Nanobody design against bacterial translation initiation factor IF-3

Target sequence (IF-3, possibly a single domain): MCKIMDYGKYKFEQKKKEKEAKKKQRAKMQNVKEIKFRVKIEDHDYRTKVKHIREFIEDGDKVKVWIWFRGRENVHPEIGERLAHRIIEDLSDIAKVEKPPKKEGRNMIFTLVPKQ

Starting nanobody (VHH) sequence: QVQLVESGGGVVQAGGSLRLSCAASGSIDNIINVAWYRQAPGNVRRLVAAIKYESGRTNYEDSVRGRFTISRDNAENTVSLQMNSLKPEDTAIYYCNVYRIDFRLGIVYDSWGQGTQVTVSS

Predicted complex (target, then binder):
Amino acid sequence: MCKIMDYGKYKFEQKKKEKEAKKKQRAKMQNVKEIKFRVKIEDHDYRTKVKHIREFIEDGDKVKVWIWFRGRENVHPEIGERLAHRIIEDLSDIAKVEKPPKKEGRNMIFTLVPKQ
Amino acid sequence: QVQLVESGGGVVQAGGSLRLSCAASGSIDNIINVAWYRQAPGNVRRLVAAIKYESGRTNYEDSVRGRFTISRDNAENTVSLQMNSLKPEDTAIYYCNVYRIDFRLGIVYDSWGQGTQVTVSS
Repeated sequence: MCKIMDYGKYKFEQKKKEKEAKKKQRAKMQNVKEIKFRVKIEDHDYRTKVKHIREFIEDGDKVKVWIWFRGRENVHPEIGERLAHRIIEDLSDIAKVEKPPKKEGRNMIFTLVPKQ
Repeated sequence: QVQLVESGGGVVQAGGSLRLSCAASGSIDNIINVAWYRQAPGNVRRLVAAIKYESGRTNYEDSVRGRFTISRDNAENTVSLQMNSLKPEDTAIYYCNVYRIDFRLGIVYDSWGQGTQVTVSS
């Protein structure tokens, strides 16, 4: 008898906690934007993508940036480092680096967040 | 790690000028930007001027625009802040800030100098 009543309350509170956890997960994901750069990106595409990052940062979003390497470029990480430096510099008035650039396989990945 | 040394602070009358300099104690690679911040007593540290290291683009706090000029000397590895038409409200401790990346270690450095006092008397 007591176990049946306790189980009903337990199930309700479990569902409530699960719903709140999913809501918090969705809010976190909604605040993160992703954008990819080819390591040898052309200036026009570069400016367009940096403009988008600027807009995301101005909206308060976190931005995960991927720099993608093709073929033999993958053995020359310094090309990606120069591009990462350029992106970070161009956005340094409004953003700071949360996760520093790190090469992982065929990608160099870093994260930008709004300055205060 | 690299030390930043500010110089050029002091006491000056309103309407006067000062030139602050920021020098690094060693070799610095992959600088993103260099900035000057200031902090008046009881206030938070606020940006005054910044220069993006590779592009040379600058930005200024509205209250100092047209009076202050940030510049860099690549040959001497220094950044300066020329402060003209100084006002009593410019009184603060001024800090040099260097923001850079070490790609080998995967670390971002946010280095600060010790600060230099600027006092503008009326």

The site comprised a helical face of IF-3 from E81 to S92, the loop residue D93, and an adjoining strand and loop carrying V97, P100 and P101, with target R54 nearby. The binder's CDR1 and CDR2 lay along the helix, while CDR3 spanned the helix and the stretch from V97 to P101. Residues are numbered sequentially along each chain, not by an antibody scheme. All structures and binding outcomes were computed, not measured. Each candidate carried one swap in the best design so far, called the parent.

1. The first candidate swapped N to R at position 33 in CDR1, where asparagine hydrogen-bonded to target S92. Computed against the parent, the swap was about flat for binding and was not kept. Arginine rested against S92 without the hydrogen bond and brought its positive charge near target K115, so any gain in packing may have been offset.

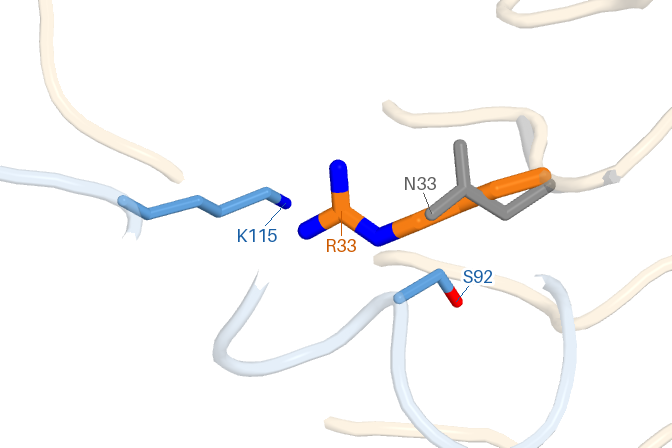
N to R at position 33 beside target S92 and K115, with the old side chain gray, the new one orange and target residues blue. Throughout, dashed lines are the polar contacts of just the one model drawn; the text goes by what most predictions agree on, which may be fewer bonds.

2. I to K at position 107 changed a CDR3 residue that only grazed target P100. With this swap, affinity was predicted to rise, and the candidate became the parent. Lysine also only grazed P100, and binder F103 lost its packing against target H85, so the contacts did not explain the gain. A largely exposed position may simply have suited a charged side chain better.

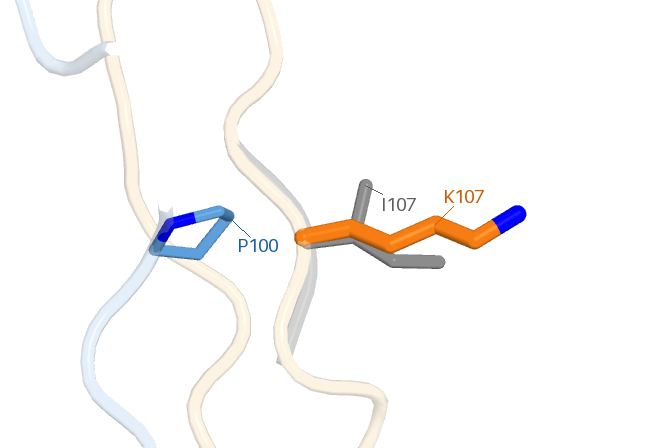
I to K at position 107, with target P100.

3. F to L at position 103 replaced a CDR3 ring that lay against target E81 and P101. In this candidate, the binder's modelled hold was far weaker, and the parent stayed. Leucine reached the same residues, which suggested that the broad, flat aromatic surface supplied something a smaller branched side chain could not.

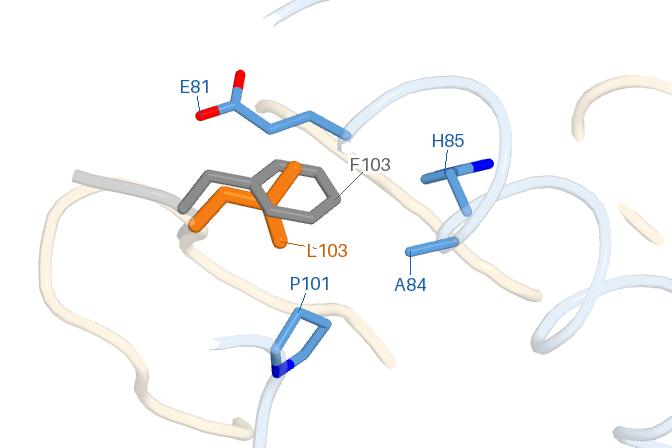
F to L at position 103, with target E81, A84, H85 and P101.

4. Y to R at position 53 altered a CDR2 residue in marginal contact with target E89. Compared with the parent, it was predicted to reduce affinity and was dropped. The backbone of binder R53 hydrogen-bonded to E89, and binder K52 gained a bond to the E89 backbone. These additions did not account for the loss, although a second positive charge beside K52 may have carried a cost.

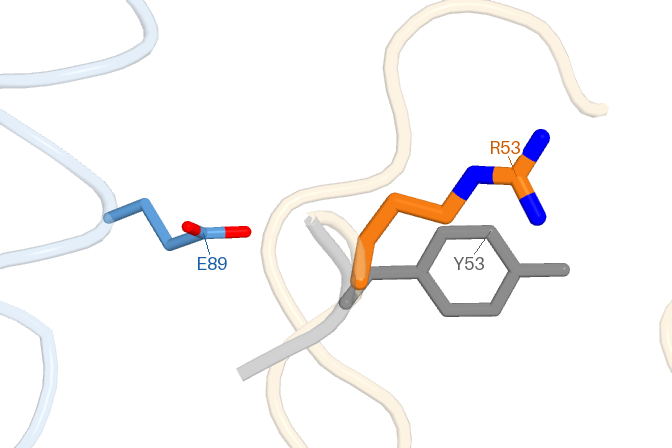
Y to R at position 53, with target E89.

5. I to T at position 101 changed the CDR3 side chain that packed against target I88. Checked in silico, it looked like a large downgrade, and isoleucine was retained. The binder could no longer be placed with confidence, so no new contacts could be assigned. Threonine, being smaller and polar, probably covered this hydrophobic spot poorly.

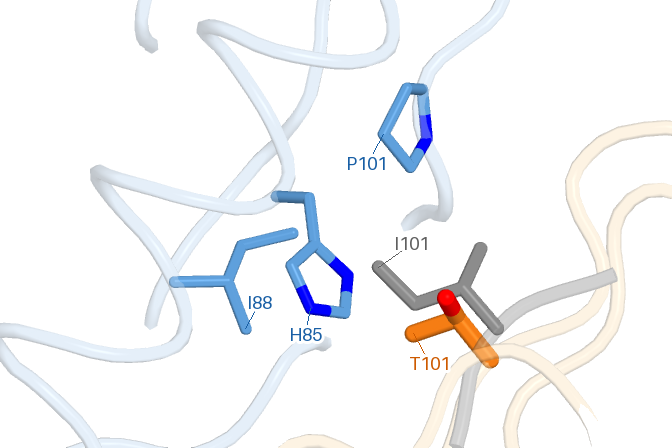
I to T at position 101, with target H85, I88 and P101.

6. K to Q at position 52 replaced a CDR2 lysine that formed a salt bridge with target D93, bonded to the D90 backbone, leaned on E89 and sat near the positive target R54. The computed effect on binding was roughly neutral, leaving the parent in place. Glutamine packed against E89 and bonded to its backbone, while binder R57 came near target R54. The new bond and relief of the lysine's repulsion may have balanced the lost interactions.

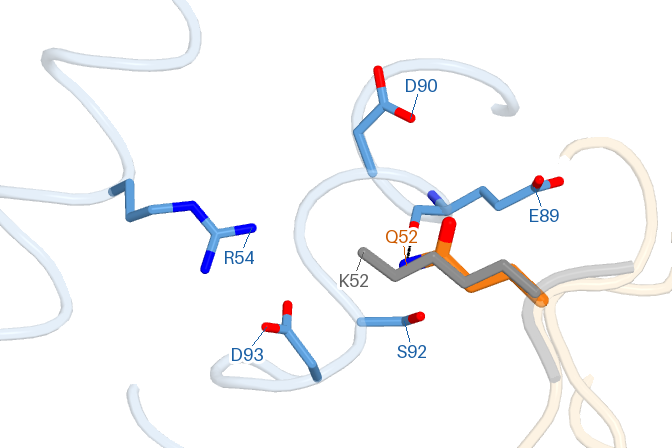
K to Q at position 52, with target R54, E89, D90 and D93.

7. I to L at position 32 changed a CDR1 residue nestled against target H85, I88 and E89. With leucine there, affinity was expected to fall sharply, and the swap was discarded. No reliable pose emerged. Because leucine matches isoleucine in size and is similarly hydrophobic, the fit probably depended on where the side chain branched.

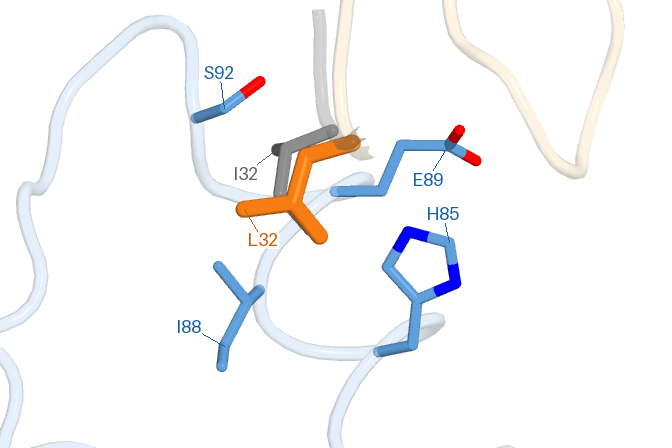
I to L at position 32, with target H85, I88, E89 and S92.

8. I to D at position 101 returned to the CDR3 contact with target I88. This candidate's predicted grip was much weaker than the parent's, and it was set aside. Its placement on the target was uncertain. Burying a carboxylate against a hydrocarbon side chain is costly, and together with the threonine result this pointed to a need for nonpolar bulk.

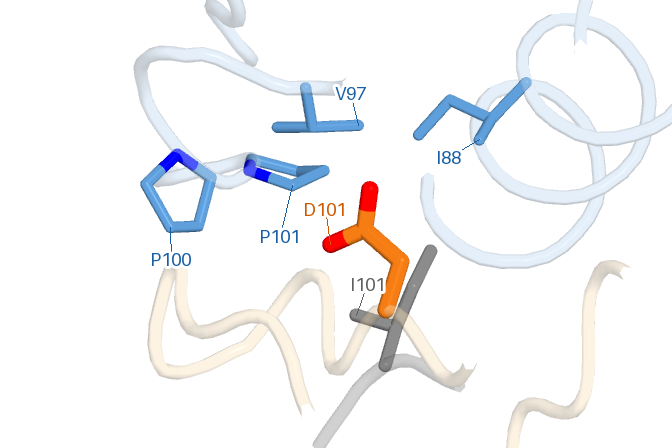
I to D at position 101, laid onto the parent's pose, with target I88, V97, P100 and P101.

9. S to G at position 55 altered a CDR2 residue whose backbone hydrogen-bonded to target E89. Relative to the parent, it was predicted to reduce affinity greatly, so serine stayed. Glycine made no consistent contact, binder K52 lost its salt bridge with target D93, and binder E54 came near the likewise negative E89. Glycine's extra backbone freedom may have let the loop slip out of position.

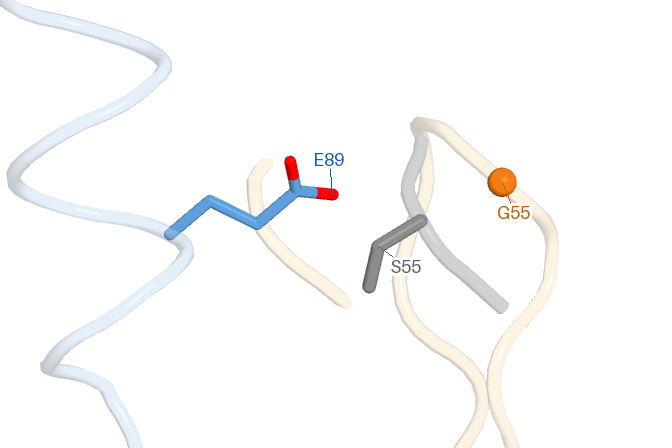
S to G at position 55, with target E89.

10. N to R at position 33 came up again, now in the parent carrying K107, where asparagine still bonded to target S92. In silico it looked like a wash and was not adopted. Arginine again lay against S92 near target K115, and binder F103 picked up contact with target A84. The same trade of a hydrogen bond for packing seemed to apply.

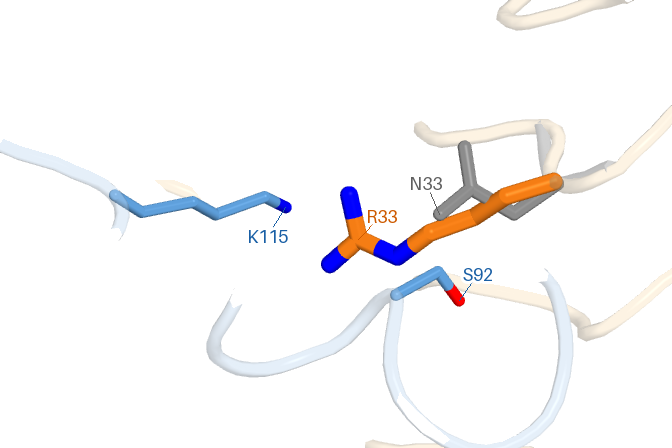
N to R at position 33, with target S92 and K115.

11. V to F at position 108 enlarged a CDR3 residue seated against target V97 and P100. Computed against the parent, the swap was strongly negative for binding, and valine remained. The prediction gave no dependable arrangement of the complex. The ring was probably too large for the space that valine occupied.

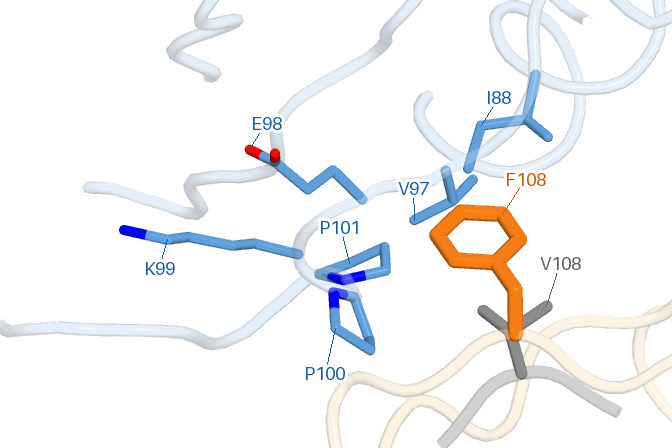
V to F at position 108, laid onto the parent's pose, with target I88 and V97 through P101.

12. E to Y at position 54 replaced a CDR2 glutamate that touched target H85 and bonded through its backbone to target E89. With tyrosine, predicted affinity fell steeply, and the parent stood. The backbone bond survived, but the H85 contact went. Binder N33 lost its bond to target S92, and binder K52 lost its bond to the target D90 backbone while moving away from target R54. The bulky ring may have shifted both CDR1 and CDR2 on the helix.

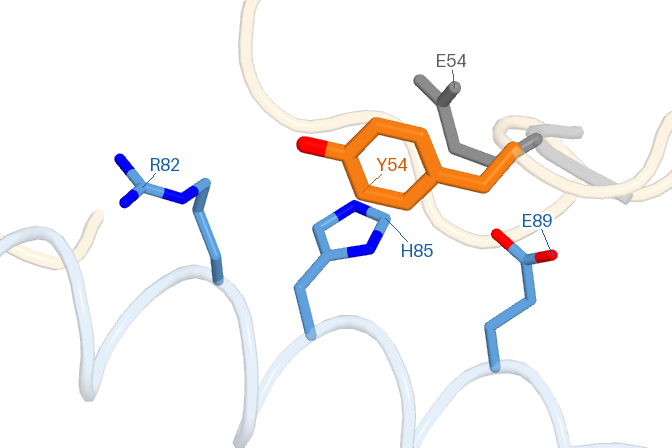
E to Y at position 54, with target R82, H85 and E89.

13. D to N at position 110 removed a charge from a CDR3 residue with no persistent target contact. The binder's modelled hold was essentially unchanged, and the swap was not carried forward. Asparagine made no lasting contact either, consistent with a position outside the interface.

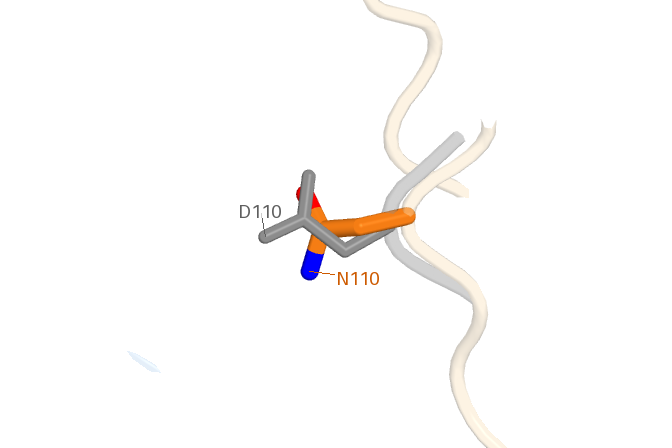
D to N at position 110, with no target residue close enough to draw.

14. K to F at position 107 replaced the lysine that brushed target P100. Compared with the parent, it was predicted to lower affinity, so lysine was kept. Phenylalanine touched P100 just as lightly, and the contacts offered no explanation. With lysine ahead of both isoleucine and phenylalanine, the position appeared to disfavor exposed hydrophobic surface.

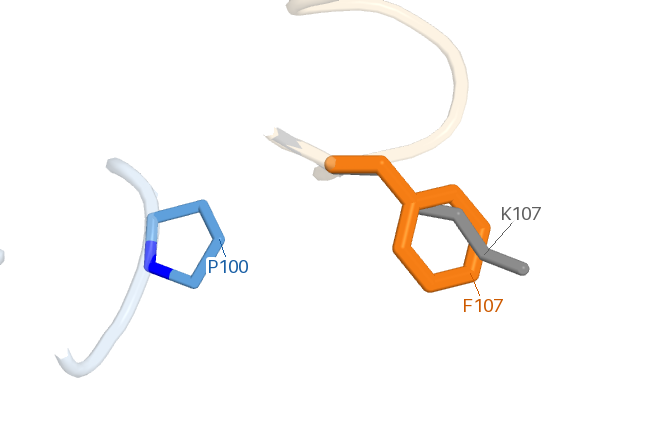
K to F at position 107, with target P100.

15. I to M at position 32 revisited the CDR1 residue packed against target H85, I88 and E89. Checked computationally, it looked like a major downgrade and was dropped. The binder had no trustworthy pose. Methionine, like leucine, is hydrophobic but lacks a branch at the beta carbon, reinforcing the inference that isoleucine's shape mattered.

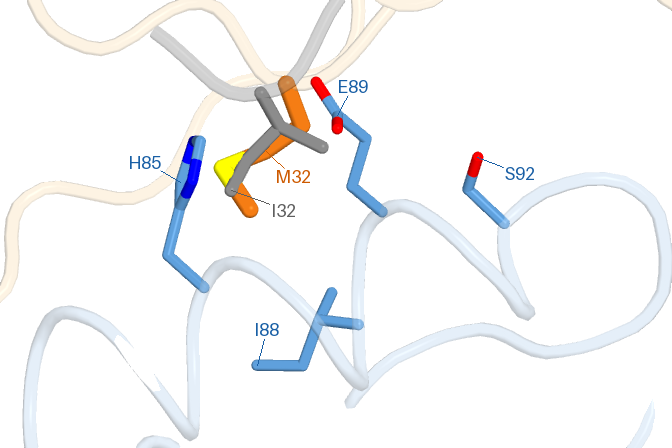
I to M at position 32, with target H85, I88, E89 and S92.

16. G to S at position 106 added a side chain to a CDR3 residue that only skimmed target P100 and P101. Computed against the parent, the swap was positive for binding and was kept. Serine hydrogen-bonded to the backbone of both prolines, and binder F103 regained its packing against target H85. Proline backbones offer carbonyl acceptors, and a small donor reaching them probably steadied CDR3.

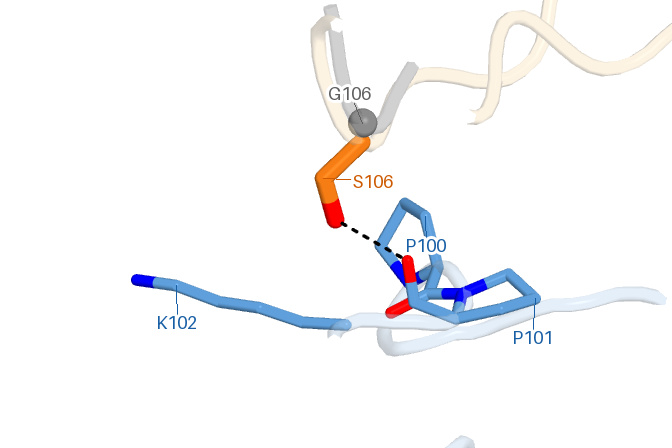
G to S at position 106, with target P100, P101 and K102.

The best design combined I to K at position 107 with G to S at position 106. It was predicted to bind far better than the starting nanobody, and its interface was modelled with confidence.

Final sequence: QVQLVESGGGVVQAGGSLRLSCAASGSIDNIINVAWYRQAPGNVRRLVAAIKYESGRTNYEDSVRGRFTISRDNAENTVSLQMNSLKPEDTAIYYCNVYRIDFRLSKVYDSWGQGTQVTVSS

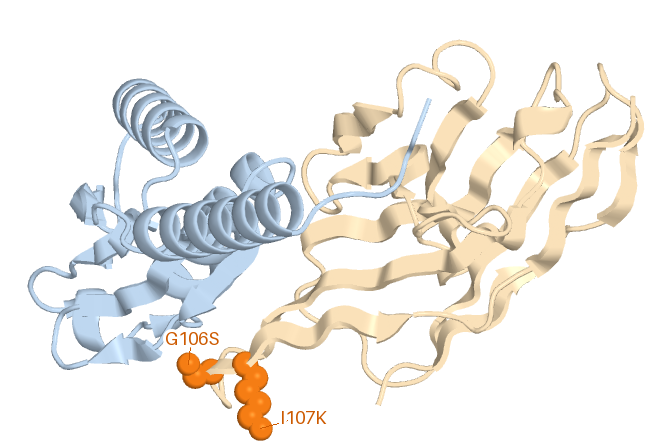
The whole final complex, with the target pale blue, the binder pale orange and the side chains that differ from the start as orange spheres.

For this target, the predictions favored closely fitted nonpolar side chains: binder I32 against target H85, I88 and E89, binder I101 against target I88, an aromatic binder F103 across target E81, A84, H85 and P101, and a compact binder V108 against target V97 and P100. Around them, the favored design held the helix with hydrogen bonds from binder I31, N33, E54 and S55, and the strand with one from binder Y99. Beside the target's prolines, the predictions preferred a small hydrogen-bond donor at binder position 106 and lysine over hydrophobic residues at 107.

Binder positions 33, 52 and 110 tolerated the polar swaps tried, with no predicted gain. The changes to avoid, by these predictions, were a different hydrophobic shape at 32, polarity at 101, loss of the ring at 103, a bulky ring at 108, and, in CDR2, arginine at 53, tyrosine at 54 or glycine at 55.